The binder, a nanobody, covers a patch of an ImmA/IrrE family metallo-endopeptidase made up of the end of a helix, a few strands and neighbouring loops. This surface mixes charged side chains with small uncharged ones and stretches of exposed backbone.

Target sequence: MPERDLRIDRRMTYGDLRRYADTLDVTVCSDRLPAGVNGVYDEQTKTIVIDRSLRYTQKRCTLVHELVHWSYFDSSCVGLASTKAETRTRRLTARTLVPGKYLDMLGSEYDGEPALIANELNVTVGVLEDYWRLVYSRSD

Starting nanobody: EVQLVESGGGLVQTGDSLRLSCAASGSIYGISALAWFRQAPGKQRELVARVLSSGRTSYADFAKVRFTISRDTAKQTVYLQMSSLRPEDTAVYYCAVFSEEGRYWGQGTQVTVSS

Computed backbone of the complex, before any changes:
């Protein structure tokens, strides 16, 4: 099968990621999705749909998440509980977007407040929490 | 409201060629892809071919050799050239546009291939 590599810099905006995705064999669009669903990836059509109502920080994190699914040829799974593929995807999303080396400094600067740290990094609190739970804890 | 209008479908015989066309009635912002899908009776709608805003094309396995997608950027028009048609290509063919504003679908054009 053709190799699907991702080269994402944590500082890429949502617009940067959309332009990057245009160079890949995947379609990205916006649409209305069911409540609680931020994005979906469909391997059969190689299409990522991002919920139209999301804030840009949410869209950024969601697009990275769906691109990771694309890179692994994952079957789409809308609104379902975490699976092995979903856990891997959350871990890789967090590792891509969260600069582990800077977390101690940001923790001190923002008195450990997750929302303030997440805002500084332009990630969702969920992605930051995924980093601590799935990336940092595994290195212990 | 933006509408997609397909044309070029019809009844043909095995081995024939057809060219489908699709034009948008207005401007669509943030287009990432133009595509053709098809749906045979009792089956799910499936991707036939797409052209990304970068110009990159991709095809379903059944279409790789026999079908060619192209676009006219000046007219917001996408084409599907179908060659060596077979009875199993019989379906309603839909034009689609994927964008930041949403996903747009045409009403479809029937392609029927007799043996």

Residues are numbered sequentially along each chain, without an antibody numbering scheme, and every mutation is in the binder. All structures and effects on binding are computed, not measured, and reflect how a structure prediction model judges the interface.

At the start, the binder's CDR3 lies along the target strand from Thr27 to Asp31, while CDR1 touches the same strand and CDR2 meets the region around the target's Asp22 and Asp25.

## Round 1

What happens with lysine in place of Leu52, tyrosine in place of Glu100 and glutamine in place of Arg103?

The design ranks higher and becomes the running best. In CDR2, Leu52 only grazes the target, whereas lysine hydrogen-bonds to the backbone of the target's Ala21, Asp22, Leu24 and Val26. Its positive charge plausibly suits the carbonyl oxygens exposed where the helix ends.

In CDR3, Tyr100 gives up glutamate's salt bridge to the target's Arg18 and rests against Arg18, Val28 and Cys29. Gln103 trades a salt bridge with the target's Asp31 for a hydrogen bond. Lysine makes the most visible gain, but the three effects cannot be separated.

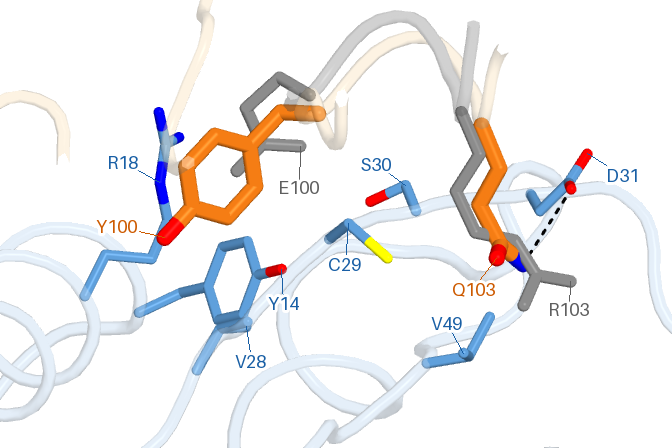
Tyrosine in place of Glu100 and glutamine in place of Arg103 near the target's Arg18, Cys29 and Asp31, with old side chains gray, new ones orange and target residues blue. Only one of the repeated predictions is pictured each time, with dashes for its possible hydrogen bonds; a bond that most other predictions lack is treated as absent in the text.

## Round 2

How does CDR3 fare with asparagine in place of Ser99, serine in place of Tyr100 and tyrosine in place of Glu101?

It ranks far lower, and the binder cannot be placed reliably. In the running best, these residues make backbone hydrogen bonds with the target's Ser30 and Arg52, and Tyr100 adds packing. Any of the mutations could disturb that arrangement.

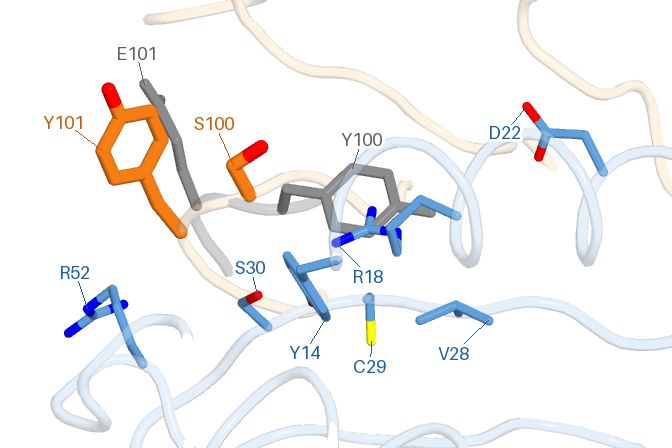
Serine in place of Tyr100 and tyrosine in place of Glu101, with the target's Arg18, Ser30 and Arg52.

## Round 3

What is the effect of aspartate in place of Ser32, in CDR1?

It is expected to hurt, and is dropped. Aspartate keeps serine's hydrogen bond to the backbone of the target's Val28, but brings a negative charge close to the target's Asp22. The binder's Lys52 also loses three of its backbone partners, suggesting that repulsion shifts the fit in this design.

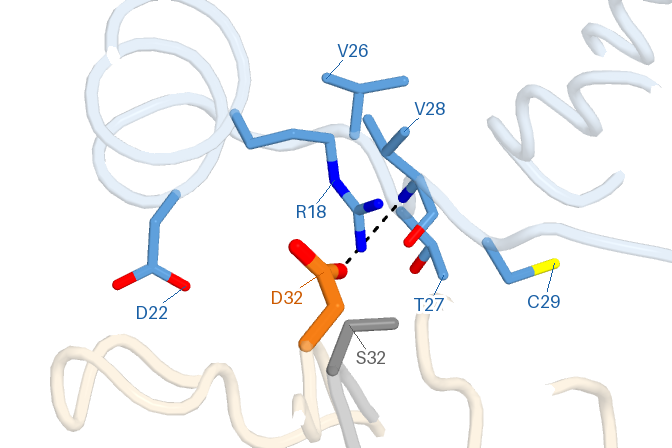
Aspartate in place of Ser32, with the target's Arg18, Asp22 and Val28.

## Round 4

What does serine in place of Tyr100 do by itself?

Predicted binding is far worse. The ring's packing against the target's Arg18, Val28 and Cys29 disappears, as does the backbone hydrogen bond to Ser30, and serine only brushes the surface. A new contact between the two chains' Gln44 residues does not compensate. Serine is probably too short to engage Arg18, and this mutation alone could account for round 2.

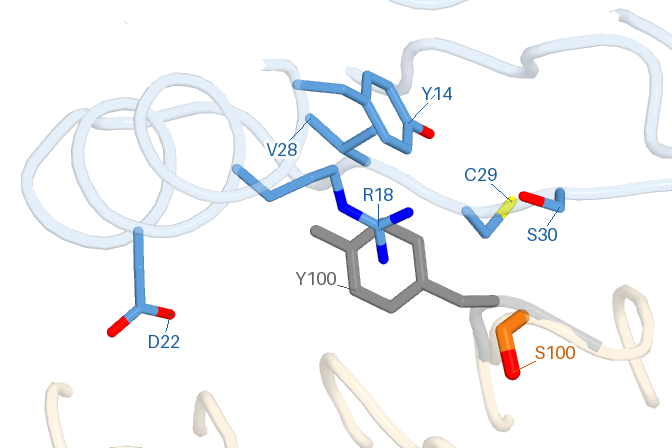
Serine in place of Tyr100, with the target's Arg18, Val28 and Cys29.

## Round 5

What about methionine in place of Tyr100, aspartate in place of Glu101 and serine in place of Gln103?

The variant ranks much lower, with no dependable model of the complex. Methionine lacks the ring that lies against the target's Arg18, and serine may fall short of the target's Asp31, which glutamine reaches. Neither explanation is tested separately.

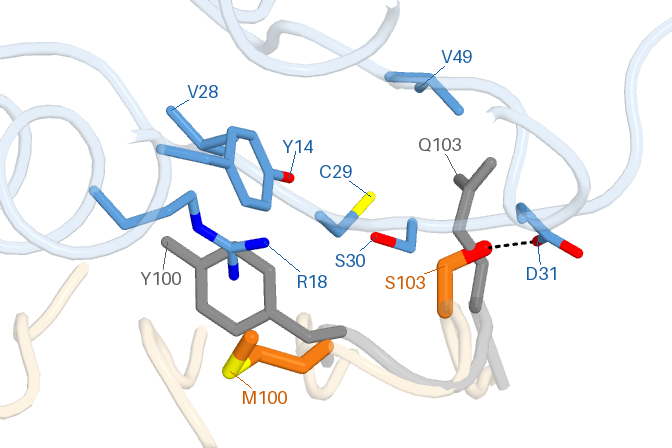
Methionine in place of Tyr100 and serine in place of Gln103, with the target's Arg18, Cys29 and Asp31.

## Round 6

How does the binder respond to serine in place of Arg56, leucine in place of Phe98 and glutamate in place of Tyr100?

It is predicted to bind better, and all three carry into the new running best. Glu100 restores the salt bridge with the target's Arg18. Leu98 keeps phenylalanine's packing on the target's Thr27 and Cys29 but loses Thr47, and Ser56 gives up arginine's contacts with the target's Thr23 and Asp25.

The fit also shifts elsewhere. The binder's Ser32 gains a hydrogen bond to Arg18, and its framework Leu47 engages the target's Gln44 and Thr45, while its Ala33 and Arg50 each lose a contact. The gain belongs to the set as a whole.

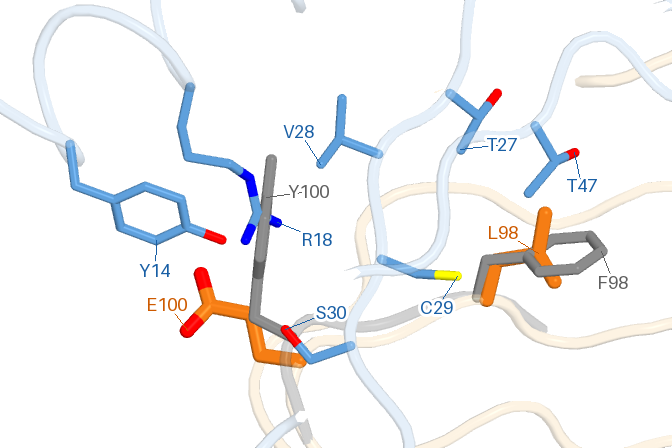
Glutamate in place of Tyr100 and leucine in place of Phe98, with the target's Arg18, Thr27 and Cys29.

## Round 7

What follows from glycine in place of Ala33, threonine in place of Ser58 and isoleucine in place of Leu98?

These are expected to hurt badly, leaving the binder's position uncertain. In the running best, Ser58 hydrogen-bonds to the target's Asp25 and Leu98 sits against the target's Thr27 and Cys29. Both replacements branch close to the backbone and may fit differently, while glycine may loosen CDR1.

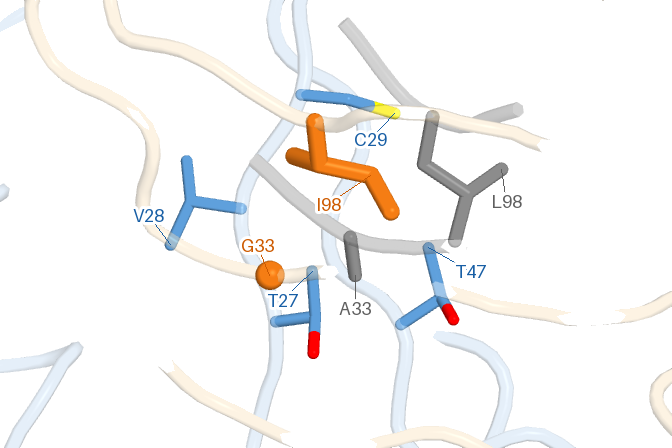
Isoleucine in place of Leu98 and glycine in place of Ala33, with the target's Thr27 and Cys29.

## Round 8

What does aspartate in place of Ser32 do in the current design?

This time it is expected to help, and it joins the running best. Serine hydrogen-bonds to the target's Arg18 and the backbone of Val28; aspartate instead forms a salt bridge with Arg18 and touches Cys29. The binder's Glu100 also gains a hydrogen bond to the target's Ser30.

In round 3, the same mutation ends up near the target's Asp22. The mutations of round 6 seem to bring Arg18 within reach, so the value of a charge depends on the design around it.

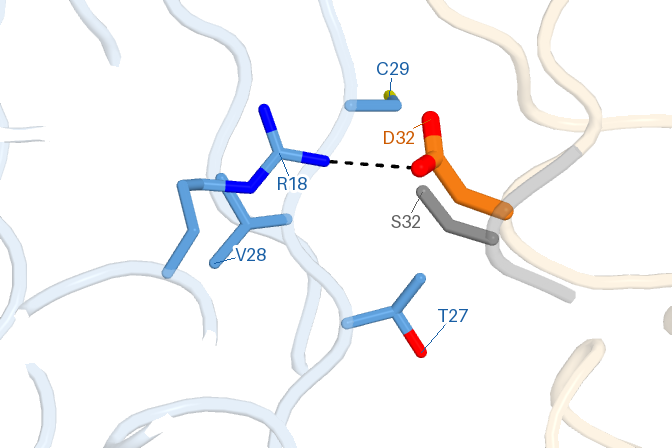
Aspartate in place of Ser32, with the target's Arg18, Val28 and Cys29.

## Round 9

How does isoleucine in place of Ala33 work out?

It ranks far lower, and no trustworthy binding arrangement emerges. Alanine makes only glancing contact with the target's Thr27, but that need not mean there is spare room. A bulky, branched side chain may crowd the interface or the binder's own loops.

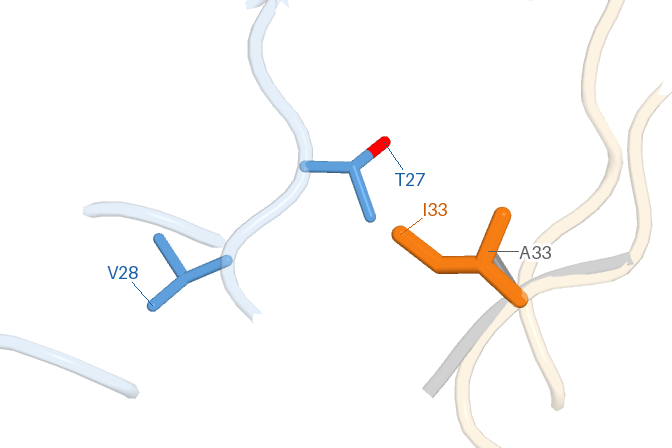
Isoleucine in place of Ala33, overlaid on the earlier pose, with the target's Thr27 and Val28.

## Round 10

What comes of phenylalanine in place of Leu98, aspartate in place of Ser99 and histidine in place of Gly102?

The design is predicted to bind much worse and cannot be positioned with confidence. Ser99 and Gly102 both pair backbone to backbone with the target's Ser30, a close approach that new side chains could upset. Phenylalanine is accommodated in earlier designs, so suspicion leans toward the other two.

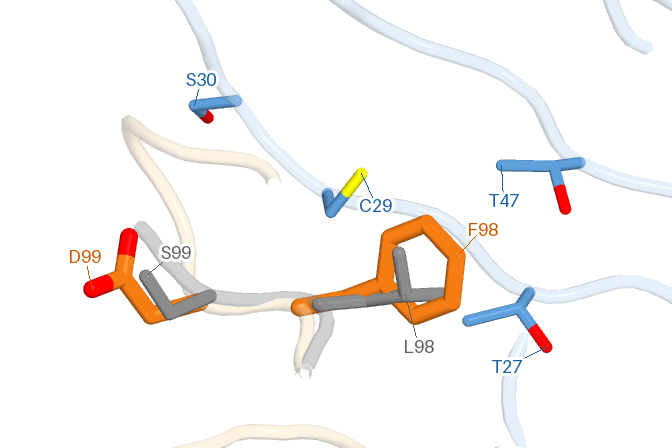
Phenylalanine in place of Leu98 and aspartate in place of Ser99, overlaid on the earlier pose, with the target's Thr27, Cys29 and Ser30.

## Round 11

And proline in place of Ser99?

This mutation is expected to hurt severely, and the modelled complex becomes unreliable. Proline has no backbone amide hydrogen and restricts the chain's shape. Either property could break the pairing between Ser99 and the target's Ser30.

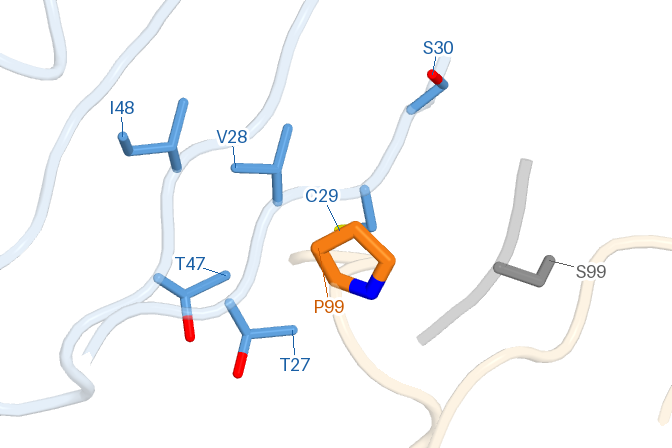
Proline in place of Ser99, overlaid on the earlier pose, with the target's Cys29 and Ser30.

## Round 12

Where do glycine in place of Asp32, arginine in place of Leu98 and tyrosine in place of Gly102 leave the design?

It ranks far below the running best, without a credible pose. Glycine cannot form the salt bridge to the target's Arg18, arginine brings charge to the uncharged Thr27 and Cys29 patch, and tyrosine adds bulk beside Ser30. Each could contribute.

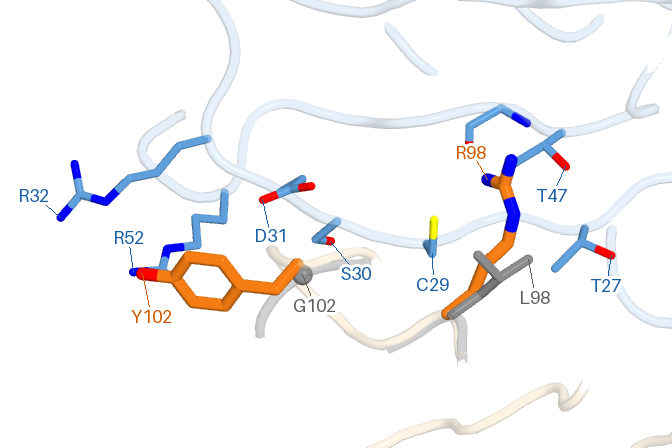
Arginine in place of Leu98 and tyrosine in place of Gly102, overlaid on the earlier pose, with the target's Thr27, Cys29 and Ser30.

## Round 13

What is the result of serine in place of Asp32, lysine in place of Arg50 and aspartate in place of Ser99?

Predicted binding is much worse, and the binder's placement is unresolved. Serine undoes round 8, and aspartate alters a residue paired with the target's Ser30. Lysine keeps the charge that Arg50 offers the target's Asp25, but may not reproduce arginine's reach and geometry.

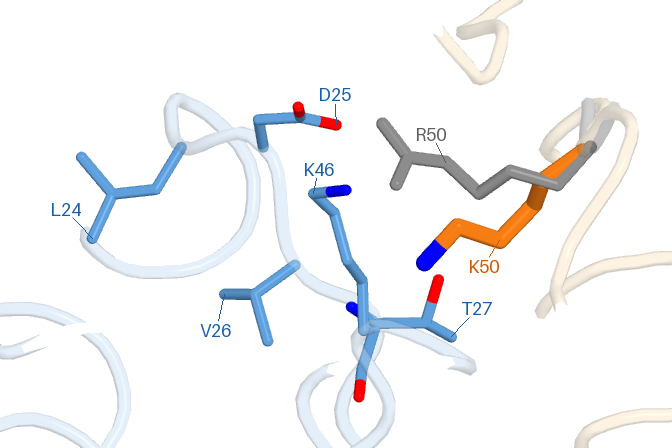
Lysine in place of Arg50, overlaid on the earlier pose, with the target's Asp25 and Thr27.

## Round 14

How do lysine in place of Leu98, tyrosine in place of Glu100 and aspartate in place of Glu101 compare?

They rank far lower and yield no convincing complex. Tyrosine forfeits a salt bridge to the target's Arg18, though earlier designs tolerate it. Lysine puts a charge where leucine packs on the target's Thr27 and Cys29, and may be the larger problem.

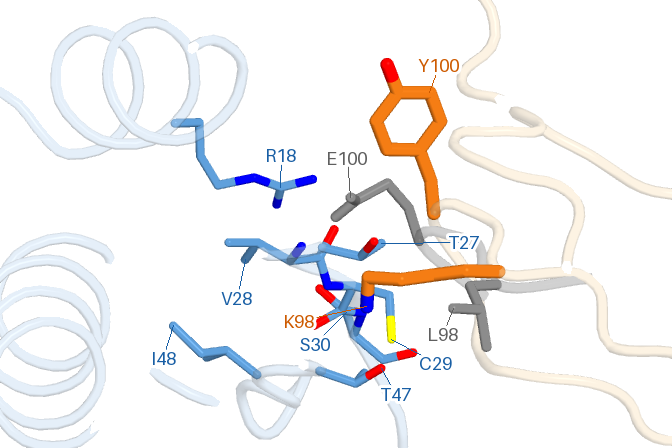
Tyrosine in place of Glu100 and lysine in place of Leu98, overlaid on the earlier pose, with the target's Arg18, Thr27 and Cys29.

## Round 15

What happens on restoring three starting residues: serine in place of Asp32, arginine in place of Ser56 and arginine in place of Gln103?

The design is predicted to bind far worse. Arg56 regains the target's Thr23 and Asp25, and Arg103 its salt bridge with the target's Asp31. However, Ser32 offers the target's Arg18 only a hydrogen bond, and the binder's Phe37, Leu47 and Ser58 lose contacts with the target's Thr45, Gln44 and Asp25, respectively. With gains and losses so mixed, the contacts do not explain the size of the drop.

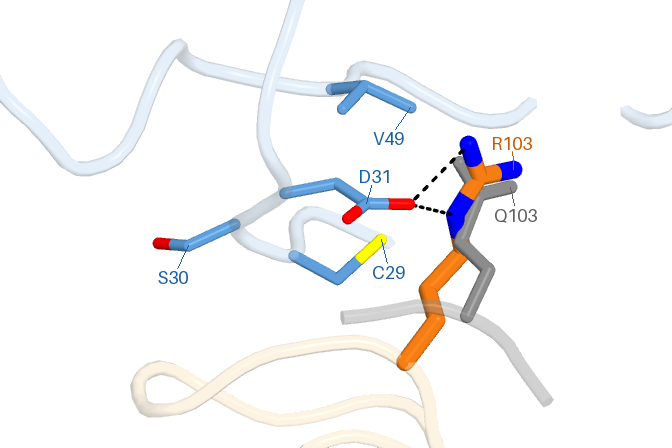
Arginine in place of Gln103, with the target's Cys29, Ser30 and Asp31.

## Round 16

What about asparagine in place of Lys52, tyrosine in place of Leu98 and tyrosine in place of Glu100?

The combination is expected to hurt greatly, and no pose is well supported. Asparagine is shorter than lysine and neutral, so it probably cannot hold the backbone around the target's helix end. The tyrosines also add bulk and remove a salt bridge to the target's Arg18.

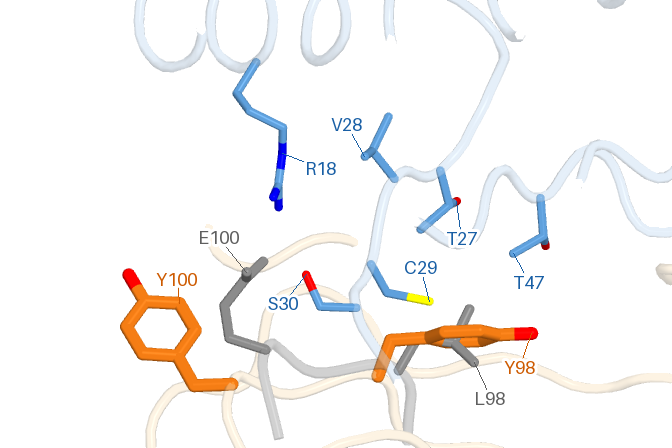
Tyrosines in place of Glu100 and Leu98, overlaid on the earlier pose, with the target's Arg18, Thr27 and Cys29.

## Round 17

How does the design fare with methionine in place of Lys52, asparagine in place of Ser99 and aspartate in place of Gly102?

It ranks much lower, with the binder's location in doubt. Methionine resembles lysine in length but has no amino group to donate hydrogen bonds. The other two mutations alter both residues that pair with the backbone of the target's Ser30, so the cause stays open.

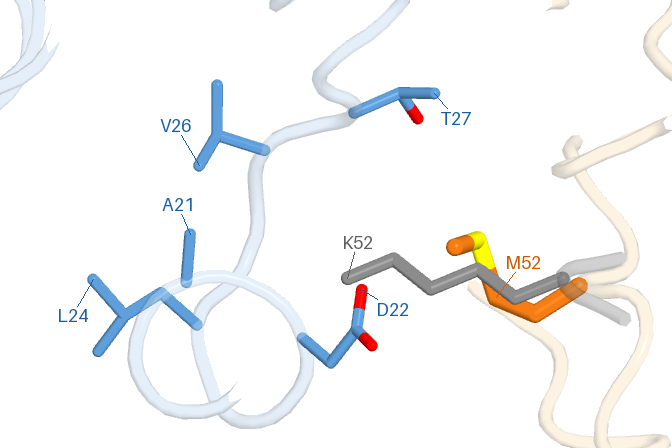
Methionine in place of Lys52, overlaid on the earlier pose, with the target's Ala21, Asp22, Leu24 and Val26.

## Round 18

What is the effect of proline in place of Ala33, arginine in place of Lys52 and serine in place of Gly102?

Binding is predicted to be far worse, again without a reliable complex. Arginine keeps the charge, but its broad, flat tip may not fit the target backbone that surrounds lysine's compact one. Proline and serine could also reshape their loops.

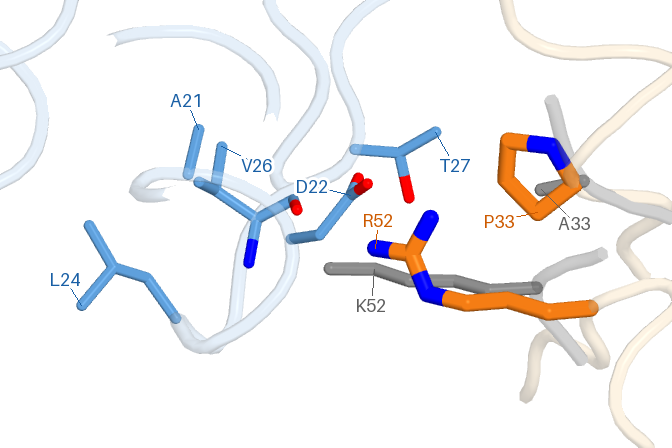
Arginine in place of Lys52 and proline in place of Ala33, overlaid on the earlier pose, with the target's Asp22, Leu24 and Thr27.

## What the predictions favor

The best design overall comes from round 8. It ranks far higher than the start, has a confidently predicted interface, and differs by Asp32, Lys52, Ser56, Leu98 and Gln103.

Final nanobody: EVQLVESGGGLVQTGDSLRLSCAASGSIYGIDALAWFRQAPGKQRELVARVKSSGSTSYADFAKVRFTISRDTAKQTVYLQMSSLRPEDTAVYYCAVLSEEGQYWGQGTQVTVSS

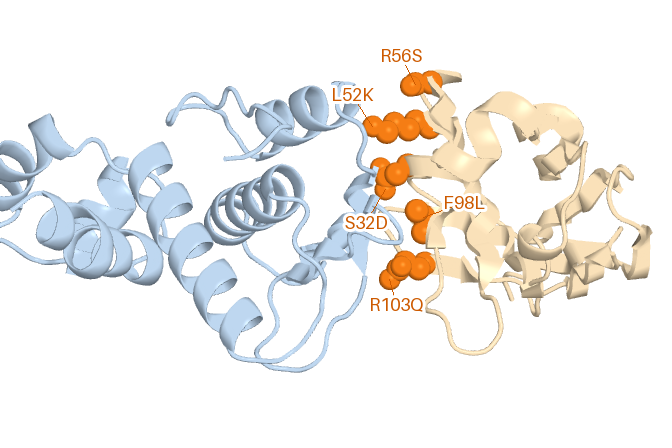
The whole final complex, with the target pale blue, the binder pale orange and side chains that differ from the start as orange spheres.

The predictions favor acidic side chains at binder positions 32 and 100, both meeting the target's Arg18, provided position 32 stays clear of the target's Asp22. They favor lysine at 52 for the backbone at the helix end, although it is never tested alone, with Arg50 and Ser58 holding the target's Asp25.

Along the target's strand, they favor hydrophobic Leu98 against Thr27 and Cys29, small Ser99 and Gly102 pairing with Ser30, and polar Gln103 beside Asp31. The binder's framework residues Phe37, Glu46 and Leu47 cover the target's Gln44 and Thr45.

The clearest things to avoid, each tested singly, are isoleucine at 33, proline at 99 and serine at 100. Charge at 98 and any replacement of Lys52 or Gly102 also look unfavorable, though that evidence comes only from combined mutations.